# Interface mutations in a minibinder designed against DinB

Target, damage-inducible protein DinB: MKTIKRMMDHLYWADGRILDALEESGTKNKDLLKLVRHVAVAERVWLSRLQGKGSAQYSLWEEAEDLTAIRTMFEENTEQYRVYIEGLEESELDEMIDYASQSGIPFRTSVRDILLQVLLHGQYHRGQINRALRIESAEPVQVDYITFTRL

Starting minibinder, 83 residues: SEDEEEAEMIVLFIKLLYRNAKDPELKAIAEKFLTSGDKKKAAKELRKDLKKWYKKKGIKKEDQDEFISEDQLEFLEEFFAKQ

Backbone model:
Amino acid sequence: MKTIKRMMDHLYWADGRILDALEESGTKNKDLLKLVRHVAVAERVWLSRLQGKGSAQYSLWEEAEDLTAIRTMFEENTEQYRVYIEGLEESELDEMIDYASQSGIPFRTSVRDILLQVLLHGQYHRGQINRALRIESAEPVQVDYITFTRL
Amino acid sequence: SEDEEEAEMIVLFIKLLYRNAKDPELKAIAEKFLTSGDKKKAAKELRKDLKKWYKKKGIKKEDQDEFISEDQLEFLEEFFAKQ
């Protein structure tokens, strides 16, 4: 449980760092903003699955209206994940969740693996976002877990 | 390197796919890649097998990133071709 909570704290910090870098860059790149929004929506999708609510109401790939709307999504995600994690017992990490992909393909995944998926998925796309920032000659941002642990 | 880190992350997603999928064909496709000693050949076969599976199951392109996206499959094939 301590490790899961620390890794989630890294995710909240890293999401914020990415948003700050995007705001500072002034980017108007629609594809980049769509990718950043996708990260936020994926976090919501997985939380909805963890809560037994399904995910069919969400669309994983939509154009973003603006960075402020995306930041609001991430802030809501952070609050909701903190509430979920705070109420989570160690023994519940290995409980199995049955859900379907957006295409209806059935999966059965532990709470532990869902949280790992959220963590890995976010970090994967933050790497892509940093590459896109470099291509636009904006300053990429350090979001490595090990850097977070040294703060 | 940045390419090695991305390849490692995609491999982790394939491991999760293998562990968590109920569909036996999808599990077998993932397992074949993960257990292969020849990753160059395995990456090509993975791309071929998943594209066929997506067509068989009617998985739209925008939904394929919940599994392994075409961009990720192409990246793996190119990465292991250079190794």
């Amino acid at each position: 449980m301590k490790t899961i909570k620390r890794m989630m704290d890294h995710l909240y910090w890293a999401d914020g760092r990415i948003l700050d870098a995007l705001e500072e860059s002034g980017t108007k790149n629609k594809d980049l903003l769509k990718l950043v929004r996708h990260v936020a929506v994926a976090e919501r999708v997985w939380l909805s699955r963890l809560q037994g609510k399904g995910s069919a109401q969400y669309s994983l790939w939509e154009e973003a209206e603006d960075l402020t709307a995306i930041r609001t999504m991430f802030e809501e995600n952070t609050e909701q994940y903190r509430v979920y994690i705070e109420g989570l017992e160690e023994s519940e990490l290995d409980e199995m969740i049955d859900y379907a992909s957006q295409s209806g393909i059935p999966f059965r995944t532990s709470v532990r693996d869902i949280l790992l998926q959220v963590l890995l998925h976010g970090q994967y796309h933050r790497g892509q976002i940093n590459r896109a920032l470099r291509i636009e000659s904006a300053e990429p941002v350090q979001v490595d877990y090990i850097t977070f642990t040294r703060l | 390197s940045e390419d090695e880190e991305e390849a490692e992350m995609i491999v982790l997603f394939i491991k999760l796919l293998y562990r968590n999928a109920k569909d036996p064909e999808l599990k077998a496709i993932a397992e074949k890649f993960l257990t292969s000693g020849d990753k160059k050949k395995a990456a090509k076969e993975l791309r071929k097998d998943l594209k066929k599976w997506y067509k068989k199951k009617g998985i739209k392109k925008e939904d394929q990133d919940e599994f392994i996206s075409e961009d990720q499959l192409e990246f793996l094939e190119e990465f292991f071709a250079k190794q």

The site comprised a helical face of DinB, including Asp113, Gln117, Leu120, His121 and Tyr124, a strand bearing Ile105 to Thr109, and loops carrying Leu60, Trp61, Gln102 and Ser103. All structures and binding effects were model predictions, and experiments might show otherwise.

Each variant was built on and compared with the reference, the best design up to that point, initially the starting sequence. Mutated residues belong to the binder, and their contact partners to the target.

## Helix 1 and helix 4 contacts

Variant p.Met9Ser + p.Leu16Tyr + p.Asp65Arg altered residues that lay against target Leu120 and Tyr124 (Met9), Gln117 (Leu16) and Trp61 (Asp65, also hydrogen-bonded). Its predicted effect on binding was strongly unfavorable. No reliable binding mode emerged, so lost hydrophobic surface, added bulk and reversed charge could not be told apart.

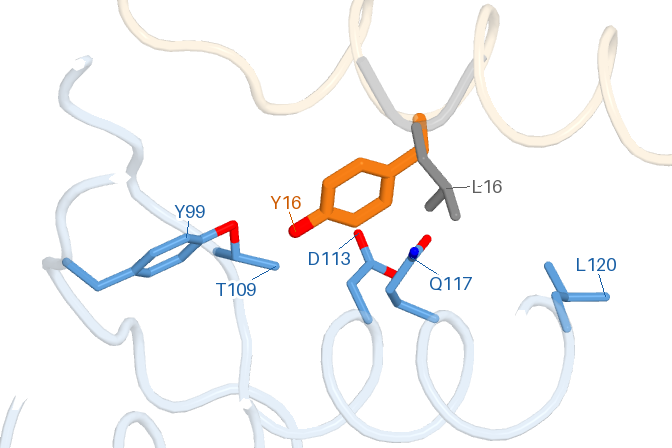
Mutation p.Leu16Tyr overlaid on the reference pose near Asp113, Gln117 and Leu120, with the old side chain gray, the new one orange and target residues blue. Only one of the repeated predictions is pictured each time, with dashes for its possible hydrogen bonds; a bond that most other predictions lack is treated as absent in the text.

In p.Phe13Met + p.Asn20Asp + p.Ala21Ser, Phe13 had packed among target Gln117, Leu120, His121 and Tyr124. Asn20 had made a backbone hydrogen bond with Arg108 and touched Thr109, and Ala21 had met Phe107. The combination appeared to impair modelled binding severely. Its placement was uncertain, possibly because both the helical face and the strand were disturbed.

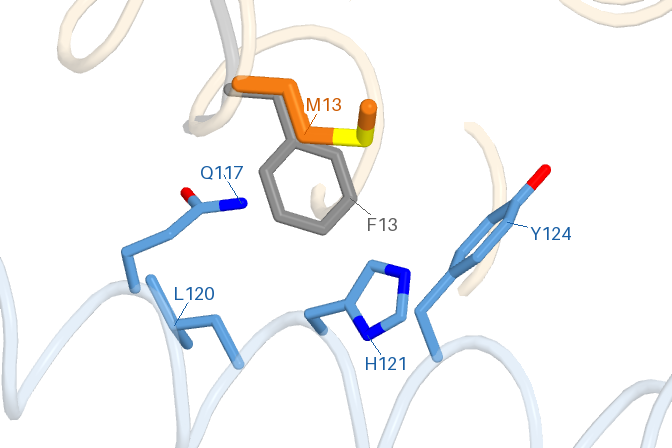
Mutation p.Phe13Met overlaid on the reference pose among target Gln117, Leu120, His121 and Tyr124.

Variant p.Met9Ile + p.Leu17Val + p.Glu66Val changed Met9 again, along with Leu17, which contacted target Phe107, and Glu66, which formed a salt bridge with Arg49, hydrogen-bonded to the Gln102 backbone and touched Leu60 and Ser101. It was predicted to bind far less avidly than the reference. The binder shifted: Ile9 kept the methionine's partners, Val17 lost Phe107, and Val66 met Trp46 and Phe107. The backbone bond to Arg108 also broke. Greasy contacts apparently could not replace the polar links that set the pose.

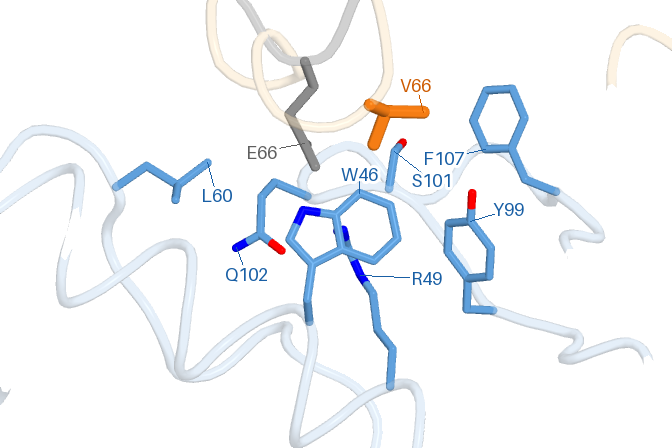
Mutation p.Glu66Val with target Trp46, Arg49, Gln102 and Phe107.

## The helical face around Gln117 and Tyr124

Variant p.Phe13Met + p.Leu16Gln replaced neighbors on helix 1 that both packed against target Gln117. Recognition was expected to deteriorate sharply. Met13 held no stable contact, Gln16 only grazed Gln117, and binder Met9 lost Leu120. Flexible or polar side chains probably covered this surface less well than a ring and a leucine.

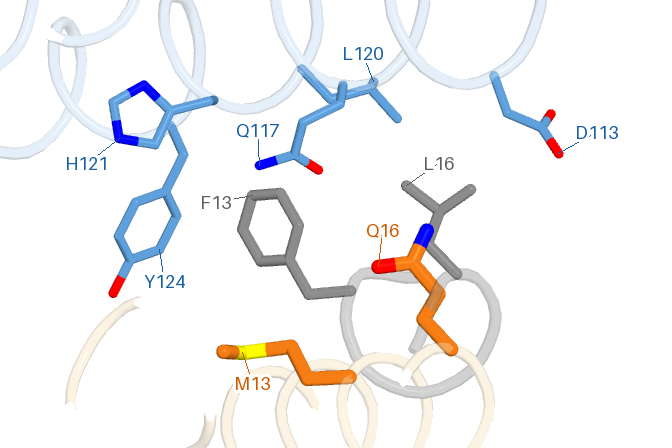
Mutations p.Phe13Met + p.Leu16Gln facing target Gln117, Leu120, His121 and Tyr124.

Variant p.Glu6Leu + p.Phe13His paired a different ring with removal of Glu6, which hydrogen-bonded to target Tyr124 and formed a salt bridge with Arg131. The computed verdict was strongly unfavorable. Leu6 packed against Tyr124, Gly127 and Arg131, while His13 exchanged the phenylalanine's broad packing for a hydrogen bond to Gln117. A smaller, polar ring seemed a poor substitute, although Leu6 may have contributed.

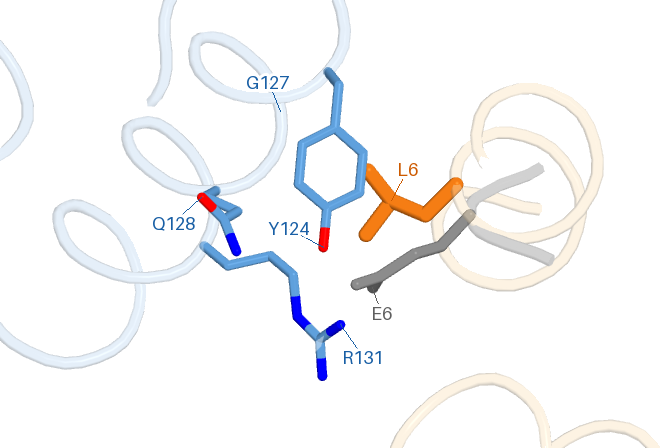
Mutation p.Glu6Leu beside target Tyr124, Gly127 and Arg131.

## Contacts with Asp113, the strand and Trp61

In p.Arg19Glu + p.Lys57Met + p.Asp65Lys, the original residues had engaged target Asp113 by a salt bridge, Ile105 by packing and Trp61 by a hydrogen bond, respectively. Predicted binding was greatly impaired. Glu19 lost its partner, Met57 scarcely reached Ile105, and Lys65 lay against Trp61 without bonding to it. Placing an acid near Asp113 was one plausible cost.

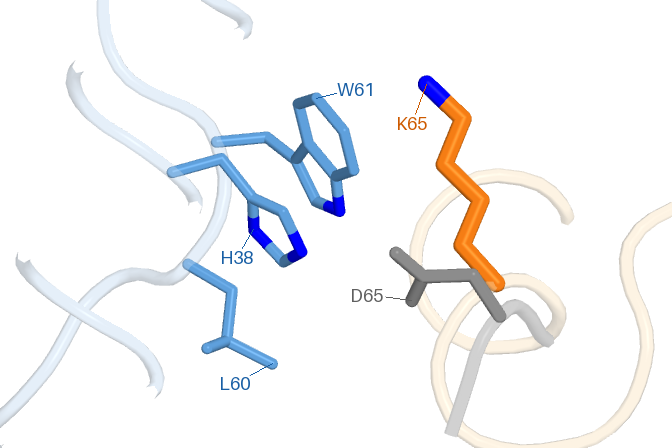
Mutation p.Asp65Lys near target His38, Leu60 and Trp61.

Variant p.Asn20Phe + p.Lys22Glu + p.Asp65Trp changed Asn20, Asp65 and the loop residue Lys22, which paired with target Asp98 and lay along Pro106, Phe107 and Arg108. It was likely, by prediction, to bind less avidly than the reference. Trp65 packed widely, against His38, Ala42, Val45, Leu60 and His121, but Phe20 lacked the backbone bond to Arg108 and Glu22 sat near the like-charged Asp98. Those strand-side losses may have outweighed the added packing.

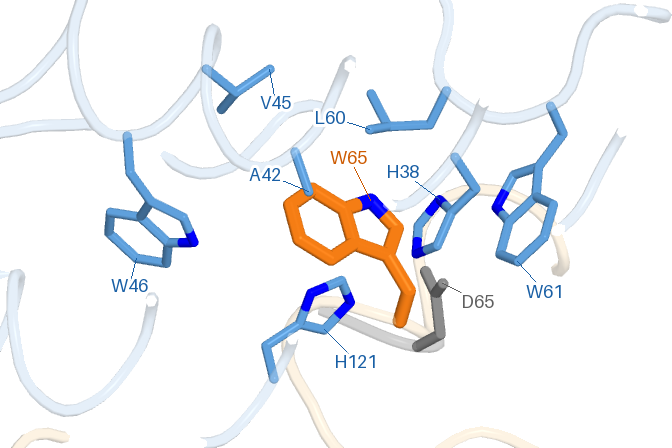
Mutation p.Asp65Trp among target His38, Ala42, Val45, Leu60 and His121.

## Along helix 1

Variant p.Glu6Arg + p.Leu16Lys put positive charges in place of the partners of target Arg131 and Gln117. Recognition was predicted to deteriorate markedly, and the complex could not be modelled with confidence. Repulsion from Arg131 and burial of the lysine were both possible causes.

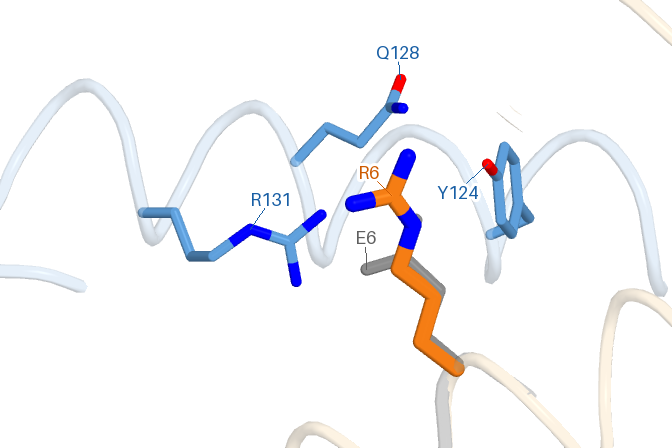
Mutation p.Glu6Arg overlaid on the reference pose near target Tyr124, Gln128 and Arg131.

Variant p.Ile10Leu + p.Leu17Asn altered the residues resting on target Tyr124 and Phe107, respectively. Its evaluation gave a strongly unfavorable prediction. No dependable pose was found. Like valine earlier, asparagine may have offered Phe107 too little nonpolar surface, but the leucine's part was unresolved.

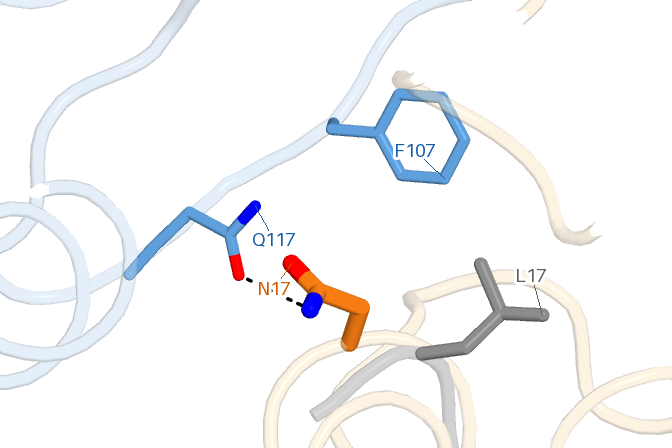
Mutation p.Leu17Asn with target Phe107 and Gln117.

## The loop after helix 1, and helix 4

Variant p.Lys22Val + p.Asp65Glu removed the salt bridge to target Asp98 and lengthened the acid bonded to Trp61. It appeared to improve predicted binding and became the reference. Val22 packed against Pro106 and Phe107, binder Leu26 also reached Phe107, and Glu65 hydrogen-bonded to His38. A compact nonpolar residue may have suited the strand, and the extra methylene probably brought the histidine within reach. Neither mutation was tested alone.

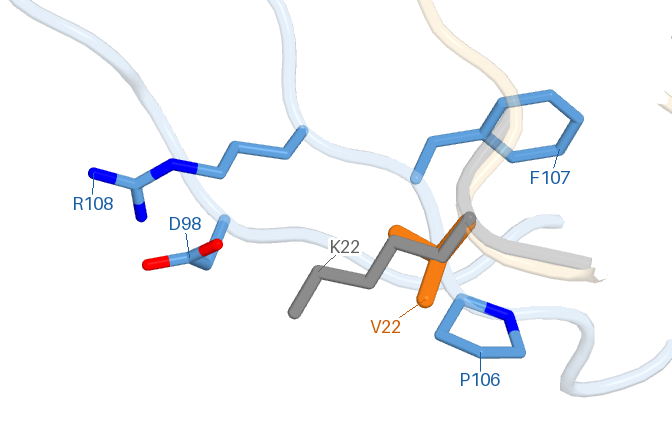
Mutation p.Lys22Val beside target Asp98, Pro106, Phe107 and Arg108.

## The Leu120 and Tyr124 surface

Variant p.Met9Leu + p.Phe13Lys + p.Glu70Asp changed two residues covering target Leu120 and Tyr124, plus Glu70, which had no persistent partner. It was expected to bind much less avidly than the reference. Lys13 and Asp70 made no lasting contact, Leu9 only brushed Leu120, and binder Glu6 and Leu16 lost interactions. A charge in place of the ring may have loosened the whole helix.

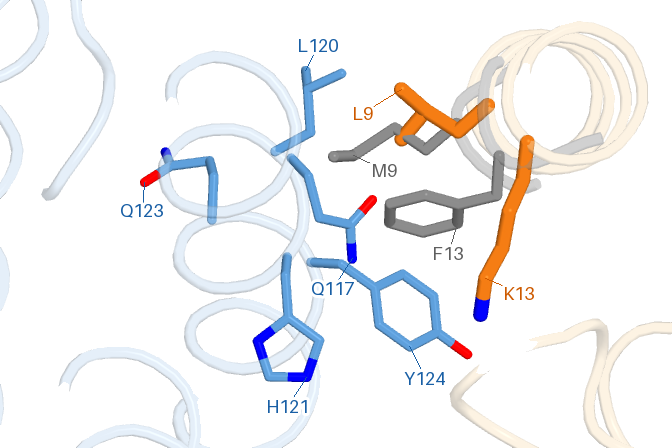
Mutations p.Met9Leu + p.Phe13Lys facing target Leu120, His121 and Tyr124.

Variant p.Glu2Asp + p.Phe13Val + p.Lys57Met shortened both the ring position and the salt-bridge partner of target Arg134, and replaced the lysine on Ile105. Modelled recognition deteriorated steeply. Met57 kept Ile105, but Asp2 and Val13 both disengaged, and binder Leu16 lost Gln117. Valine, although hydrophobic, was probably too short.

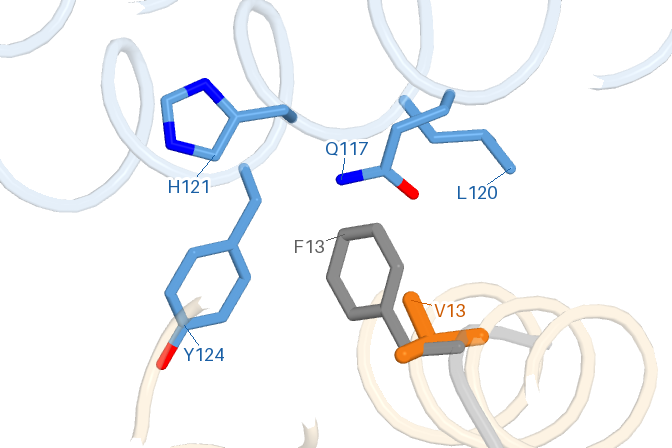
Mutation p.Phe13Val opposite target Gln117, Leu120, His121 and Tyr124.

Variant p.Phe13Asn + p.Leu16Arg replaced the same ring and the leucine that now touched target Asp113 as well as Gln117. The predicted effect was highly unfavorable. The binder had no well-defined placement, consistent with a need for nonpolar side chains along this stretch.

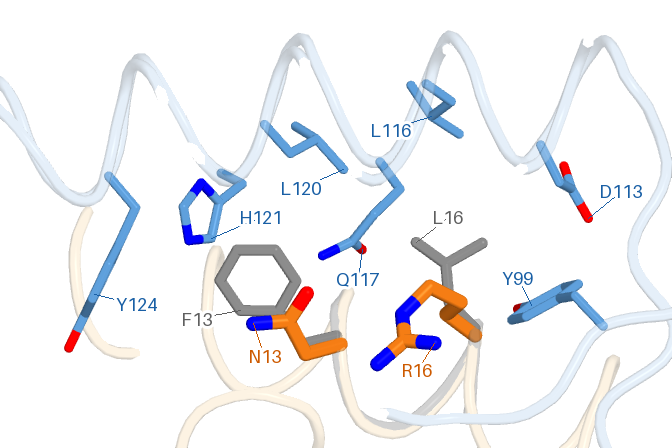
Mutations p.Phe13Asn + p.Leu16Arg overlaid on the reference pose near target Asp113, Gln117, Leu120 and Tyr124.

## Helix 4 and its partners in helix 1

Variant p.Arg19Ala + p.Glu65Gln + p.Glu66Asp modified the charged partners of target Asp113, His38 and Arg49, respectively. It appeared to impair computed binding substantially. Ala19 made no stable contact, and Gln65 touched His38 and Trp61 without a hydrogen bond. Asp66 kept its salt bridge and backbone bond but lost packing against Leu60 and Gln102. Both charge and reach may therefore have mattered.

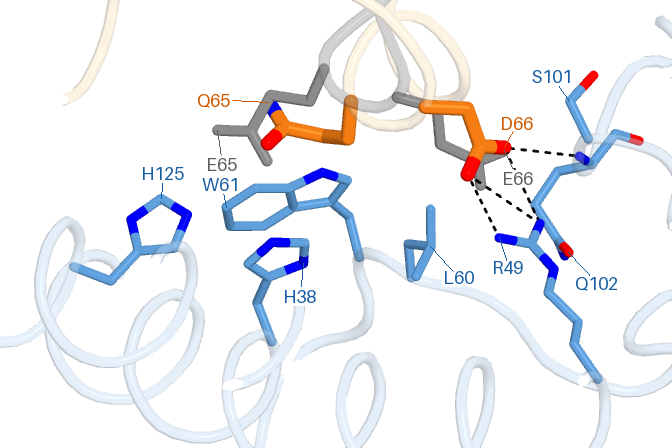
Mutations p.Glu65Gln + p.Glu66Asp with target His38, Arg49, Leu60, Trp61 and Gln102.

In p.Met9Leu + p.Leu12Glu + p.Asp63Phe, Met9 and Leu12 had both touched target Leu120, and Asp63 had hydrogen-bonded to Ser103. The variant was predicted to bind more avidly than the reference and replaced it. Leu9 retained Leu120 and Tyr124, Glu12 still lay against Leu120, and Phe63 packed on Gln102 and Ser103. Covering that loop may have helped, though credit could not be assigned. Leu9 was evidently tolerated here, pointing to Lys13 as the likelier liability in their earlier pairing.

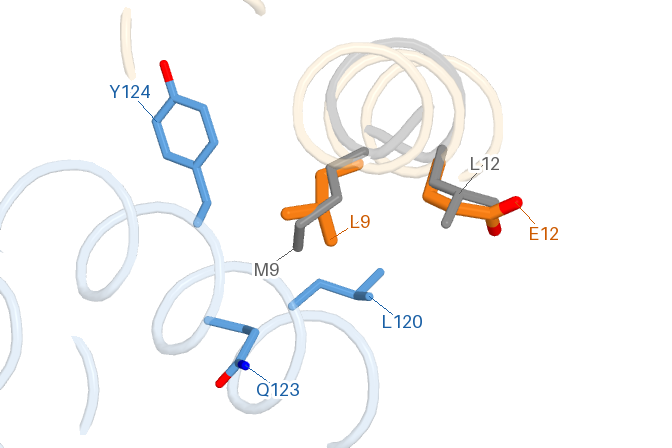
Mutations p.Met9Leu + p.Leu12Glu near target Leu120, Gln123 and Tyr124.

Variant p.Phe13Met + p.Glu65Asn + p.Glu66Gln removed the ring and neutralized two acids: Glu65, now hydrogen-bonded to target His38, Trp61 and His121, and Glu66, paired with Arg49. Recognition was expected to deteriorate greatly. No credible pose was obtained, perhaps because helices 1 and 4 lost their anchors together.

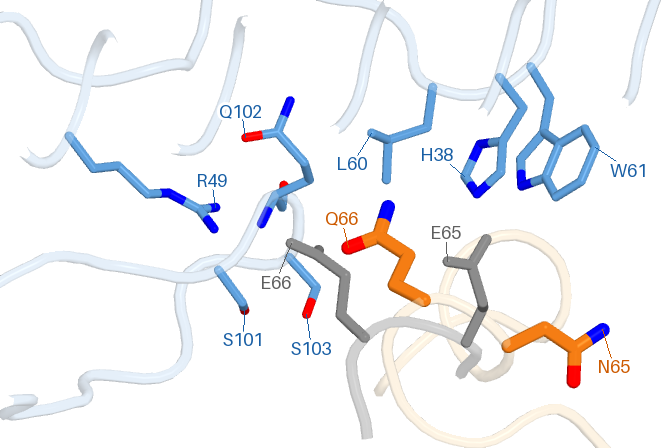
Mutations p.Glu65Asn + p.Glu66Gln overlaid on the reference pose near target His38, Arg49, Trp61 and Gln102.

## The ends of helix 1 and the adjoining contacts

Variant p.Glu6Pro + p.Phe63Leu replaced the glutamate contacting target Tyr124 and Arg131 and the ring covering Gln102 and Ser103. Its predicted effect on binding was favorable, and it became the reference. Pro6 hardly touched Tyr124, while Leu63 kept Gln102. Binder Ile59 regained Ser103, and the backbone of binder Glu62 bonded to Trp61. The smaller leucine may have let this region settle closer. The contacts did not explain any benefit from proline, which helices generally tolerate best near their start.

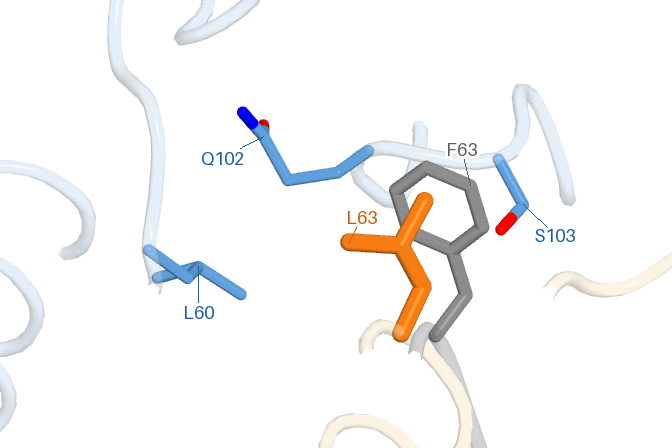
Mutation p.Phe63Leu beside target Leu60, Gln102 and Ser103.

Variant p.Phe13Met + p.Val22Lys replaced the ring on the helical face and restored lysine in place of the valine on target Pro106 and Phe107. It appeared to impair predicted binding. Met13 retained Leu120 and Tyr124 but lost Gln117 and His121, and Lys22 reached Arg108 without recovering its salt bridge to Asp98. Either change could have accounted for the decline.

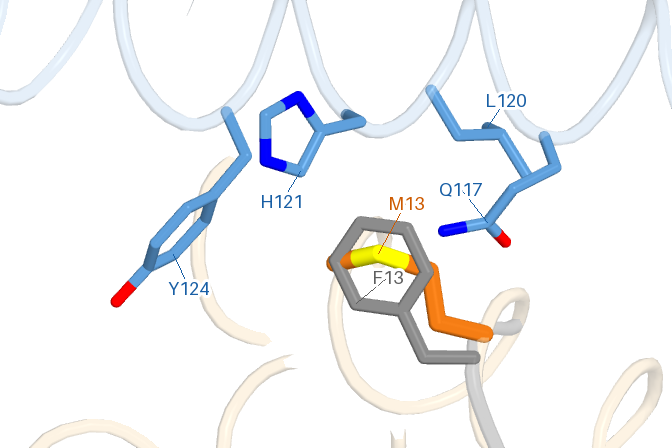
Mutation p.Phe13Met facing target Gln117, Leu120, His121 and Tyr124.

## The resulting interface

The best design carried p.Glu6Pro + p.Met9Leu + p.Leu12Glu + p.Lys22Val + p.Asp63Leu + p.Asp65Glu. It was predicted to bind far better than the starting design, with a confidently modelled interface.

Final minibinder: SEDEEPAELIVEFIKLLYRNAVDPELKAIAEKFLTSGDKKKAAKELRKDLKKWYKKKGIKKELQEEFISEDQLEFLEEFFAKQ

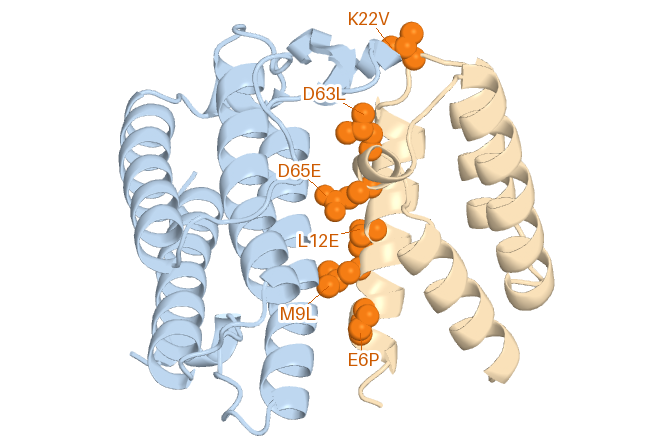
The final complex, with the target pale blue, the binder pale orange and side chains that differ from the start as orange spheres.

Because mutations always came in groups, preferences at single positions remained inferences. On the target's helical face, the predictions favored a large nonpolar ring at binder position 13, flanked by aliphatic residues at 9, 10 and 16. Every variant replacing Phe13 fared worse. Along the strand, they favored Leu17 and a compact Val22 against target Phe107, with the backbone bond from binder Asn20 to Arg108 intact.

Elsewhere, the predictions favored binder Arg19 opposite Asp113 and full-length glutamates at 65 and 66, the first reaching target His38, His121 and His125, the second Arg49 and the Gln102 backbone. A mid-sized hydrophobic residue at 63 suited Gln102, whereas the original salt bridges from positions 6 and 22 were dispensable. The changes to avoid were small or polar residues at 13 and 17, polar ones at 16, loss of the positive charge at 19, and shortening, neutralizing or reversing the acids at 65 and 66.